User: The target is a flavodoxin-like domain-containing protein.

Target sequence: MKKTLIVFYSRTGNTKKIAQEVAKLVPGDIEEIIDEKNRNGLLGWLISGMDAFLKKYTSIKQPEKNPSQYDIVIIGTPIWATNISTPIRTYMHNYKDGFKNTAFFCTSAGDRPKDTLKIFKDMEKLCSKNPVALVSFSQKDVKANSFEKIKEFAKKLNR

Starting minibinder: MKKSEAKKILKEFEELMKDEPLEILIEGLKSGIKHEKSVSKDDDIDFKEFEELALFILEEYKKRK

Predicted starting complex, target first:
């Protein structure tokens, strides 16, 4: 069986909920990336959008899990200003040399296929790897329990 | 949102973004406003207040151009 790590960042809980649901169907270790920058309140939301637009990095707490010890690293990000969230951009930049195989998921408020395609291409470029599986979740999907989407994603991971 | 509160937040935003060129800030605000309308209907933030604040800052920056 492939050894799997699920890495995600979640500001509002949507990505965390999806990551937890994936972990129920794809056994493995799970790690939440901790951003050390204050992103609370209206100012925090402004700064978060600007950081993502500018493709900045941030200070993240050192992860406890080493991605090089896993066969697949599943990386989950919310979409910020049509980009990878800044904490996930930082994680991928700092740890990509340890990735063997990757899979990606993202969360967004609405159905945004153009934005999700862009995000996945950006993640692919950032780590120079073609992911074995991709899936996106809208806020509607998060609220409605996305079991079928997660099941399809999990099938691709086992191929 | 009160104008005095928006001006206080603008000053904090300016300090945090002081190294960025004005035109880049304008483009980033436009992008963020557009995207947040489609993404952020979360319990943590009143989207209407966010939009009002972001548009206020955007308009202030456009005056300086």

All structures and binding outcomes here are computed, not measured.

What does Glu12→Asp + Glu20→Gln + Asp46→Asn do to the binder?

Advisor: The variant ranks worse than the starting design, our baseline. There, Glu12 in the first helix lies against target Leu43, loop residue Glu20 touches target Leu54 and forms a salt bridge with target Lys56, and Asp46 grazes target Leu42. Neutral glutamine cannot keep that charge pair, but the variant has no reliable pose, so the cause is uncertain.

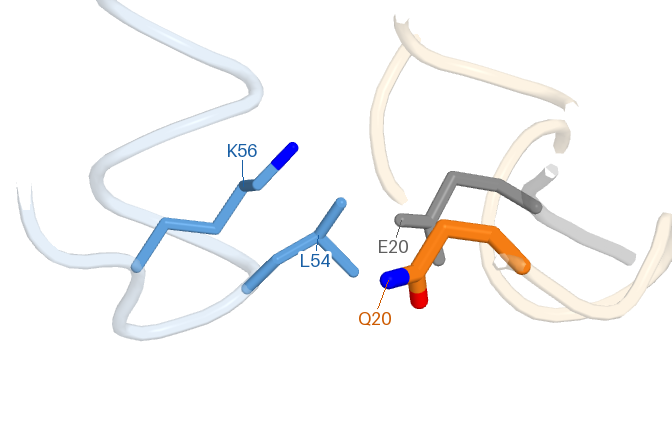
Glu20→Gln near Leu54 and Lys56, with the old side chain gray, the new one orange and target residues blue. Each close-up shows one of several predicted models, with close polar atoms joined by dashes; the text counts only contacts that most of the models share.

User: What about Glu20→Lys + Lys41→Asp?

Advisor: The modelled interaction gets far weaker, and no dependable pose emerges. Loop residue Lys41 only brushes target Gln139 in the baseline. Lysine at 20 would face target Lys56 with a like charge, so repulsion is plausible, though neither edit is isolated.

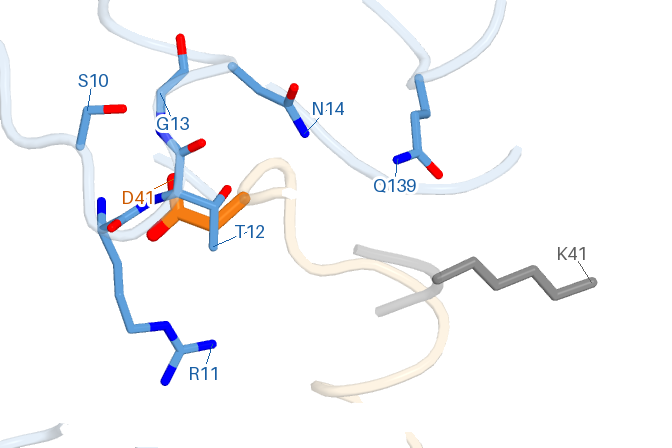
Lys41→Asp, laid onto the baseline pose, near target Ser10 through Asn14 and Gln139.

User: And Ser38→Glu + Asp42→Met?

Advisor: Predicted binding is essentially unchanged. Glu38, in the second helix, turns a faint contact with target Arg112 into a salt bridge. Loop position 42 gives up target Trp45 and merely skims target Ala109 and Gln139. Gain and loss may cancel; the baseline stays.

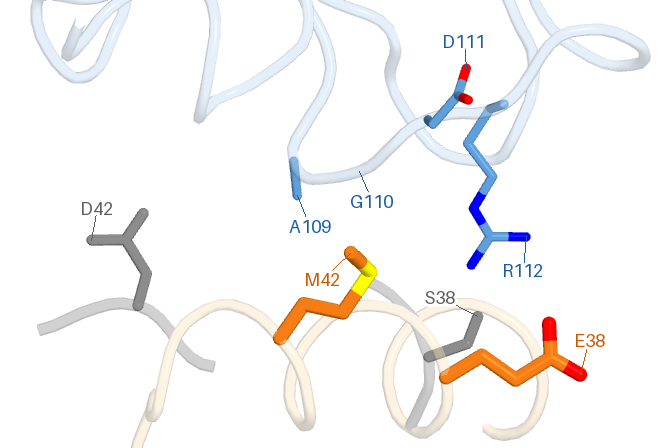
Ser38→Glu + Asp42→Met near target Ala109 through Arg112, with the old binder laid onto the new pose.

User: What if the pair is Ser31→Leu + Asp42→Met?

Advisor: It ranks about the same. Position 31, in the second helix, loses its contact with target Phe53. The pose shifts, and Met42 trades target Trp45 for Ala109 and Gln139, while its backbone hydrogen-bonds to target Arg11 and Thr12. New contacts bring no net benefit, and neither edit is kept.

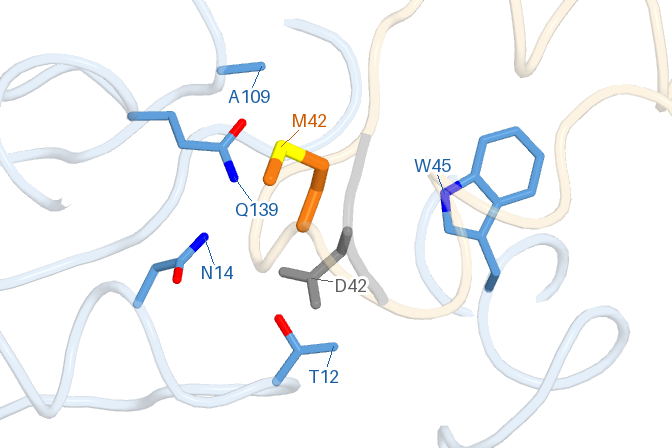
Asp42→Met near target Thr12, Asn14, Trp45, Ala109 and Gln139.

User: How does Leu29→Ala + Glu36→Asp fare?

Advisor: Expected affinity hardly moves, so the baseline stands. Both positions are in the second helix, where Leu29 grazes target Leu46 and Met50, and Glu36 grazes target Trp45. The shorter replacements make no lasting contact in a different pose, and probably had little to lose.

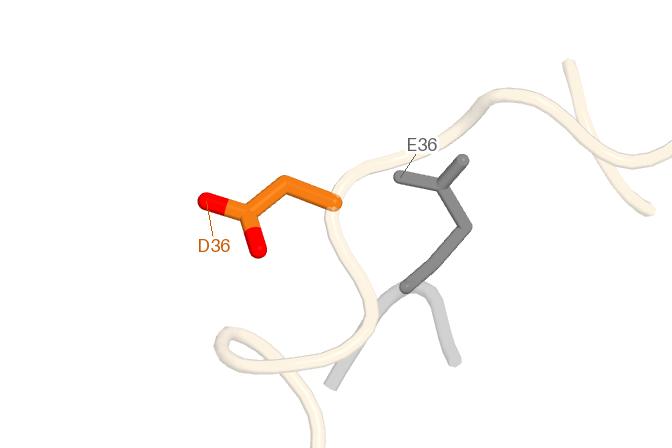
Glu36→Asp, with the old binder laid onto the new pose and no target residue close enough to draw.

User: And Ser40→Thr + Asp44→Glu?

Advisor: The ranking holds roughly level. These loop residues start with only marginal contacts. In a different pose, Thr40 meets target Gly41 and Leu42, while the longer Glu44 hydrogen-bonds to target Asn14, Thr107 and Gln139. The contacts don't explain the lack of gain, and the baseline remains.

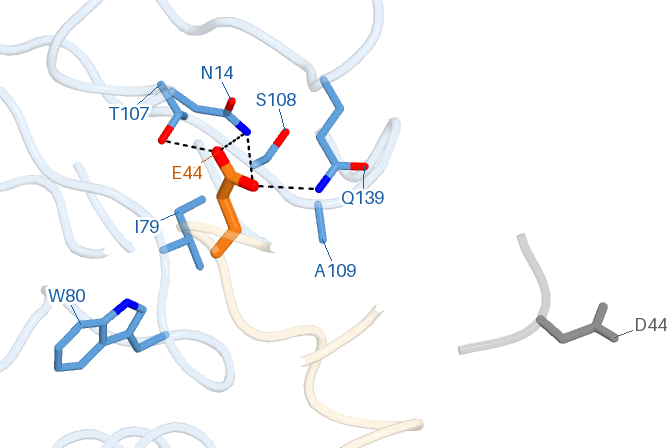
Ser40→Thr + Asp44→Glu, shown at position 44 near target Asn14, Thr107 and Gln139, with the old binder laid onto the new pose.

User: What happens with Leu25→Met + Asp42→Tyr?

Advisor: This is predicted to weaken binding. In the baseline, second-helix Leu25 just reaches target Met50, and Asp42 rests on target Trp45. A bulky ring may fit poorly at 42, but without a trustworthy pose that is a guess.

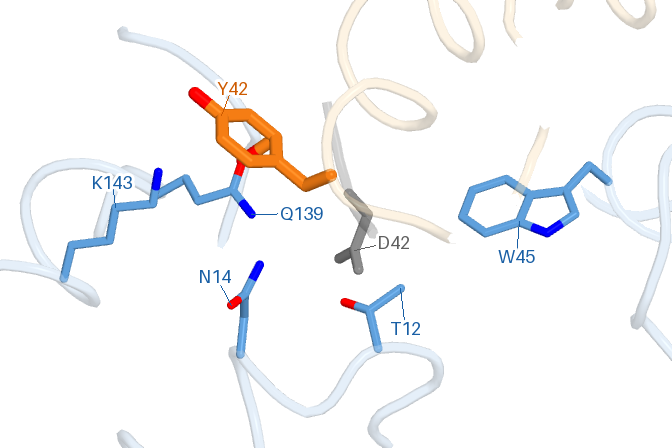
Asp42→Tyr near target Thr12, Asn14, Trp45, Gln139 and Lys143.

User: And Leu16→Pro + Leu25→Met?

Advisor: The variant ranks far worse and has no convincing pose. Leu16 normally covers target Leu43 and Ile47 from the first helix. Proline lacks the backbone hydrogen a helix needs, making it the likelier cause, although Met25 appears in both of these weaker variants.

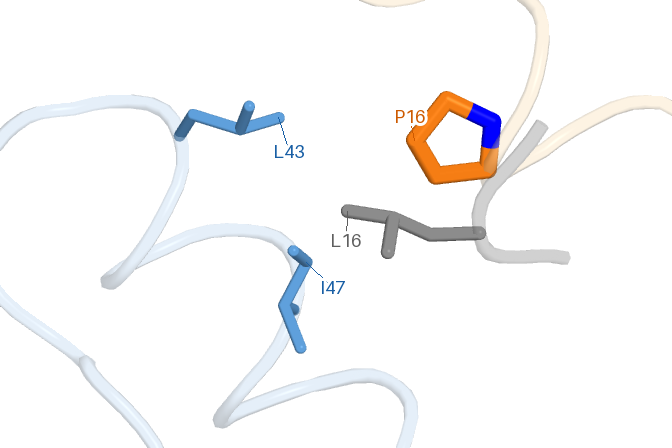
Leu16→Pro beside target Leu43 and Ile47.

User: What does Val39→Asn do alone?

Advisor: It is expected to reduce affinity. Loop residue Val39 has only a glancing contact with target Gln139, and the polar replacement yields no reliable pose. So small a contact doesn't explain the drop.

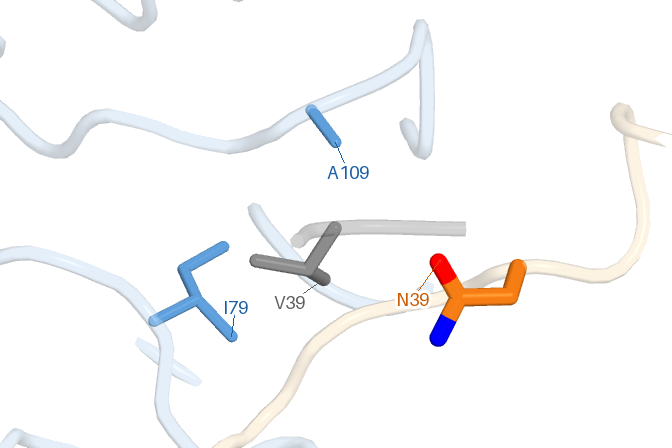
Val39→Asn, laid onto the baseline pose, near target Ile79 and Ala109.

User: And Phe50→Arg?

Advisor: The modelled interaction gets stronger, making this the new baseline. In the third helix, Phe50 lies against target Trp45 and Leu46; arginine keeps only Trp45. Elsewhere, binder Ile9 gains target Leu42 and binder Val39 gains target Gly110. Arginine's long chain and flat, charged tip suit an aromatic ring, and may let the binder settle more favorably.

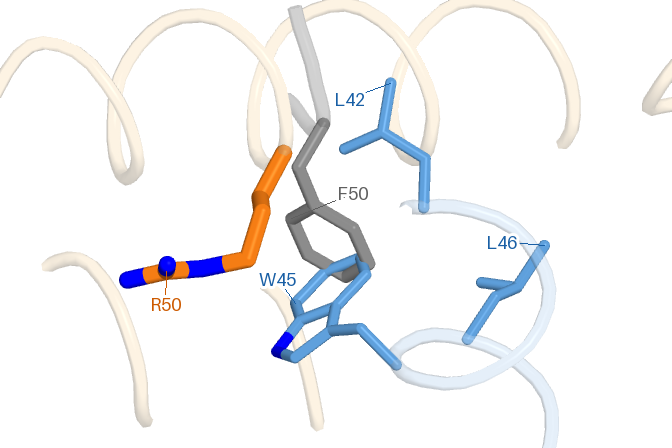
Phe50→Arg beside target Leu42, Trp45 and Leu46.

User: What about Gly28→Val?

Advisor: It ranks worse than the new baseline. Valine presses on target Met50 and Phe53, which this second-helix glycine scarcely reaches. However, binder Ser31 loses target Phe53, and binder His35 loses target Ala81 and Thr82. The added bulk probably props the helix away from the surface.

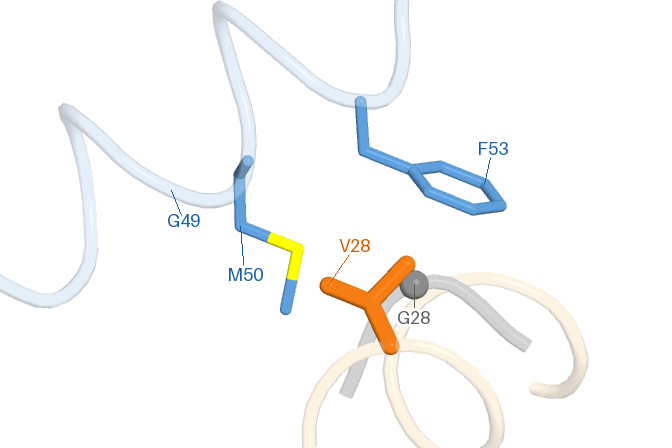
Gly28→Val beside target Gly49, Met50 and Phe53.

User: And Glu12→Tyr + Phe13→Val + Glu27→Val?

Advisor: Predicted binding is much weaker, with no credible pose. In the baseline, Glu12 touches target Leu43, Glu27 skims target Phe53, and Phe13 spans target Leu46, Ile47 and Met50 from the first helix. Shrinking that ring plausibly leaves a hydrophobic gap, though the other edits may contribute.

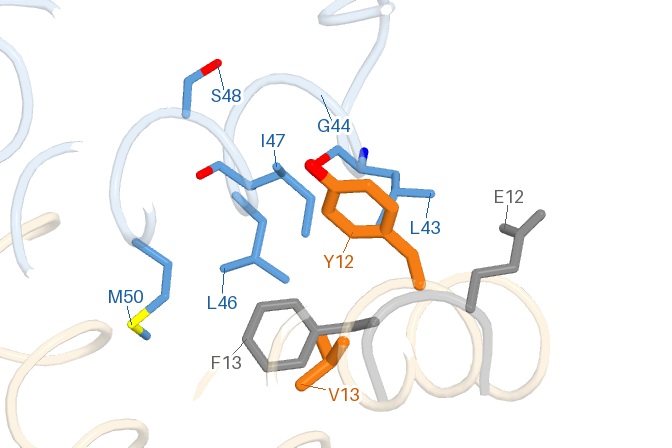
Glu12→Tyr + Phe13→Val, laid onto the baseline pose, near target Leu43, Leu46, Ile47 and Met50.

User: How does Leu16→Ala + Glu20→Val compare?

Advisor: It is expected to enhance affinity, and both edits carry forward. Ala16 keeps target Ile47 but releases Leu43. Val20 keeps target Leu54 without the Lys56 salt bridge, and binder Leu53 gains target Leu46. These contacts don't readily explain the improvement, but suggest that neither a large residue at 16 nor the salt bridge is essential. Unlike proline, alanine suits a helix.

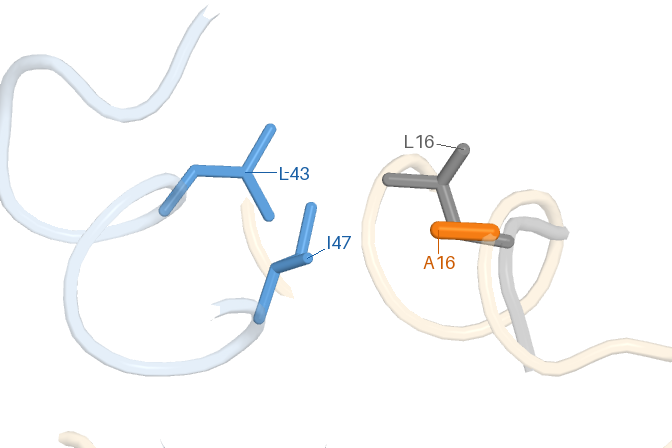
Leu16→Ala beside target Leu43 and Ile47.

User: Next, Glu36→His + Val39→Asn + Lys41→Asp?

Advisor: The variant ranks better and becomes the baseline. His36 stays on target Trp45. Asn39 leaves target Ala109 and Gly110 for Trp80 and hydrogen-bonds to the target's Ala81 backbone. Where Lys41 had no steady partner, Asp41 hydrogen-bonds to target Ser10 and the backbone of Arg11 and Asn14. A carboxylate suits such a loop of hydrogen-bond donors. Yet Asn39 and Asp41 each appeared in weaker variants, so context seems to matter.

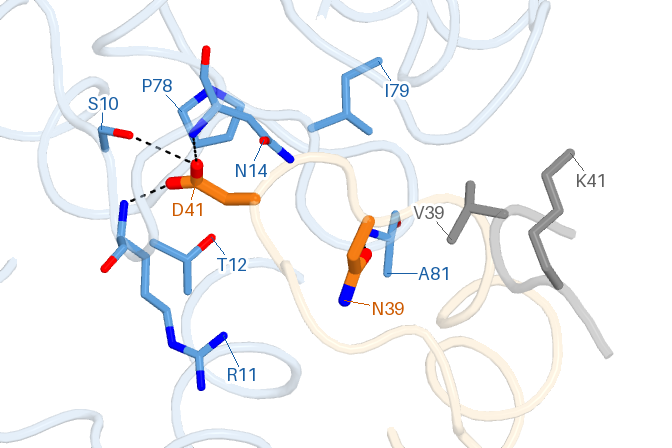
Val39→Asn + Lys41→Asp near target Ser10, Arg11, Asn14 and Ala81, with the old binder laid onto the new pose.

User: And Asn39→Pro + Arg50→Glu + Leu53→Glu?

Advisor: The modelled interaction gets much weaker. Pro39 moves to target Trp45, abandoning Trp80 and the Ala81 hydrogen bond. Glu50 keeps target Leu42 and Trp45 and removes a like charge near target Arg11, while third-helix Glu53 loses target Leu46. Even a new salt bridge from binder Asp44 to target Lys143 doesn't compensate. The lost loop contacts and added charge beside target leucines are both plausible causes.

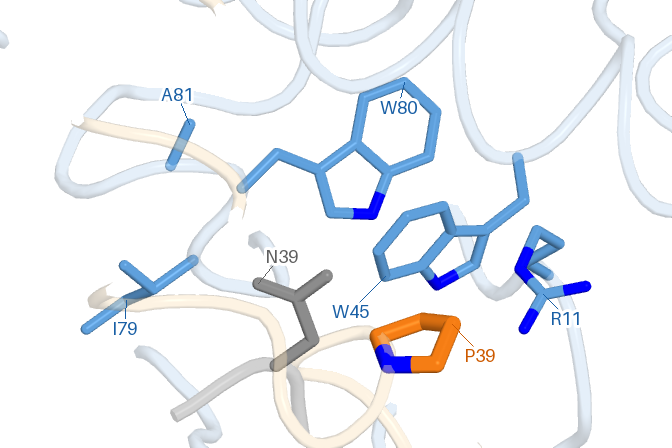
Asn39→Pro near target Arg11, Trp45, Ile79, Trp80 and Ala81.

User: What about Val20→Glu + His35→Leu + Ala54→Leu?

Advisor: This is predicted to strengthen binding, and all three edits are kept. Glu20 restores the salt bridge to target Lys56. Leu35 retains target Thr82 but not Ala81, and binder Leu54, in the third helix, offers target Trp45 more nonpolar surface than alanine. Binder Leu25 also regains target Met50. The credit cannot be divided among the edits.

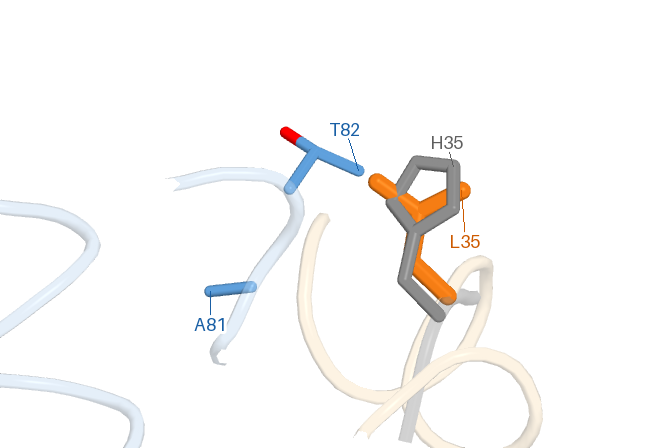
His35→Leu beside target Ala81 and Thr82.

User: And Leu29→Arg + Leu35→Phe?

Advisor: It ranks far worse, with no reliable pose. In this baseline, Leu29 sits on target Met50 and Leu35 on target Thr82. Since alanine was tolerated at 29 earlier, burying a large charged group seems a likelier problem than losing leucine. Phe35 may also crowd its site.

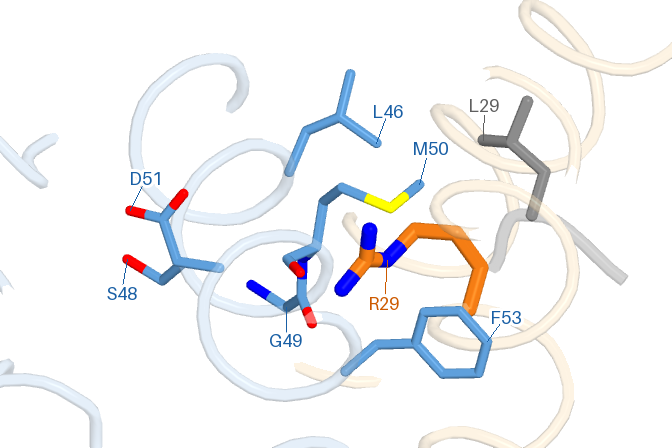
Leu29→Arg, laid onto the baseline pose, near target Leu46, Met50, Asp51 and Phe53.

User: What does Met17→Tyr + Glu27→Lys do?

Advisor: The modelled interaction gets stronger, giving a new baseline. In the first helix, Tyr17 keeps methionine's contacts with target Ile47 and Met50, extends to target Leu54 and Lys56, and hydrogen-bonds to target Asp51 and the Ile47 backbone. Binder Ala16 loses target Ile47, while position 27 stays on target Phe53. Tyrosine's ring and hydroxyl suit this mixed surface and probably drive the gain, though Lys27 may help.

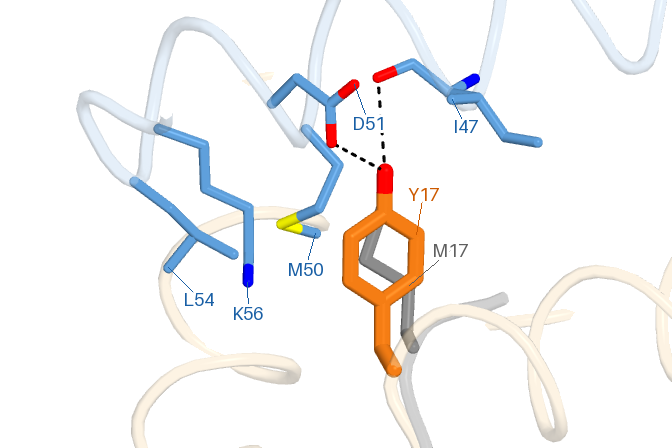
Met17→Tyr among target Ile47, Met50, Asp51, Leu54 and Lys56.

User: And Tyr17→Leu + Asp42→His?

Advisor: Expected affinity falls, so neither edit is kept. Leu17 retains only target Ile47 and Met50, without tyrosine's hydrogen bonds. His42 touches target Arg11, Trp45 and Trp80 but loses aspartate's hydrogen bond to Trp45, and binder His36 slips off that ring. This fits a role for Tyr17, although either edit could be responsible.

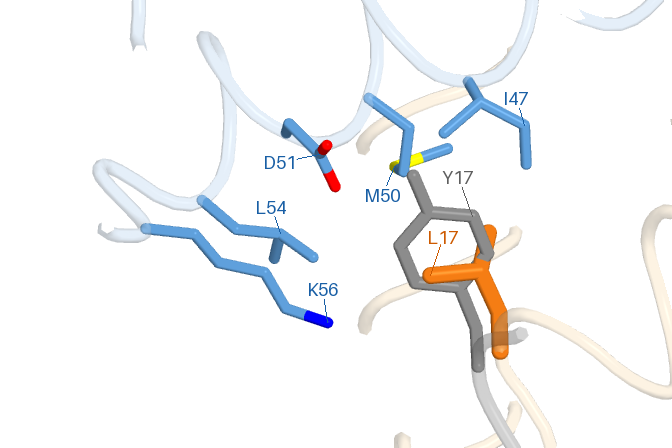
Tyr17→Leu among target Ile47, Met50, Asp51, Leu54 and Lys56.

User: Which design is best overall, and what does this target want?

Advisor: The best is the baseline reached with Met17→Tyr + Glu27→Lys, which ranks far better than the start and has a confidently predicted interface. It also carries Leu16→Ala + Leu35 in place of histidine + Glu36→His + Val39→Asn + Lys41→Asp + Phe50→Arg + Ala54→Leu.

Final sequence: MKKSEAKKILKEFEEAYKDEPLEILIKGLKSGIKLHKSNSDDDDIDFKEREELLLFILEEYKKRK

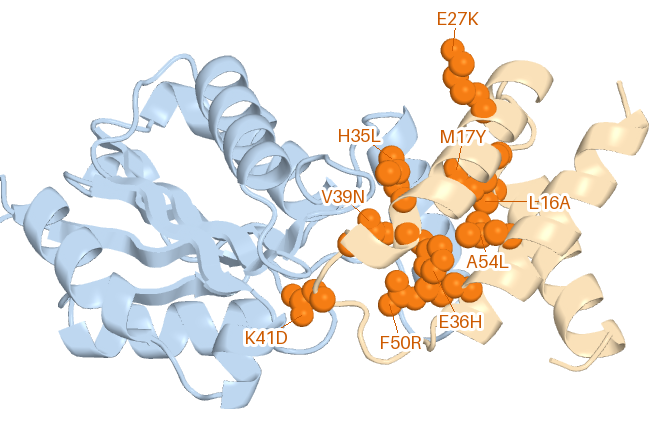
The final complex, with the target pale blue, the binder pale orange and side chains that differ from the start as orange spheres.

The predictions favor nonpolar cover for the target helix running from Leu42 to Leu54, supplied by binder Ile9, Phe13, Leu25, Leu29 and Leu53. At its polar edge, they favor tyrosine at binder position 17, reaching target Asp51, with a helpful-looking but dispensable Glu20 opposite target Lys56. Binder His36, Arg50 and Leu54 surround target Trp45, and arginine at 50 is the only gain traced to a single edit.

In the binder's loop, they favor small polar residues together: Asn39 and Ser40 bonding to the target's Ile79 to Ala81 stretch, Asp41 in the target's Ser10 to Thr15 loop, and Asp42 at target Trp45.

They disfavor valine in place of binder Gly28. Less certainly, because the edits came in groups, they argue against proline at 16 or 39, a small residue at 13, positive charge at 20 or 29, rings at 42 and acids at 50 and 53.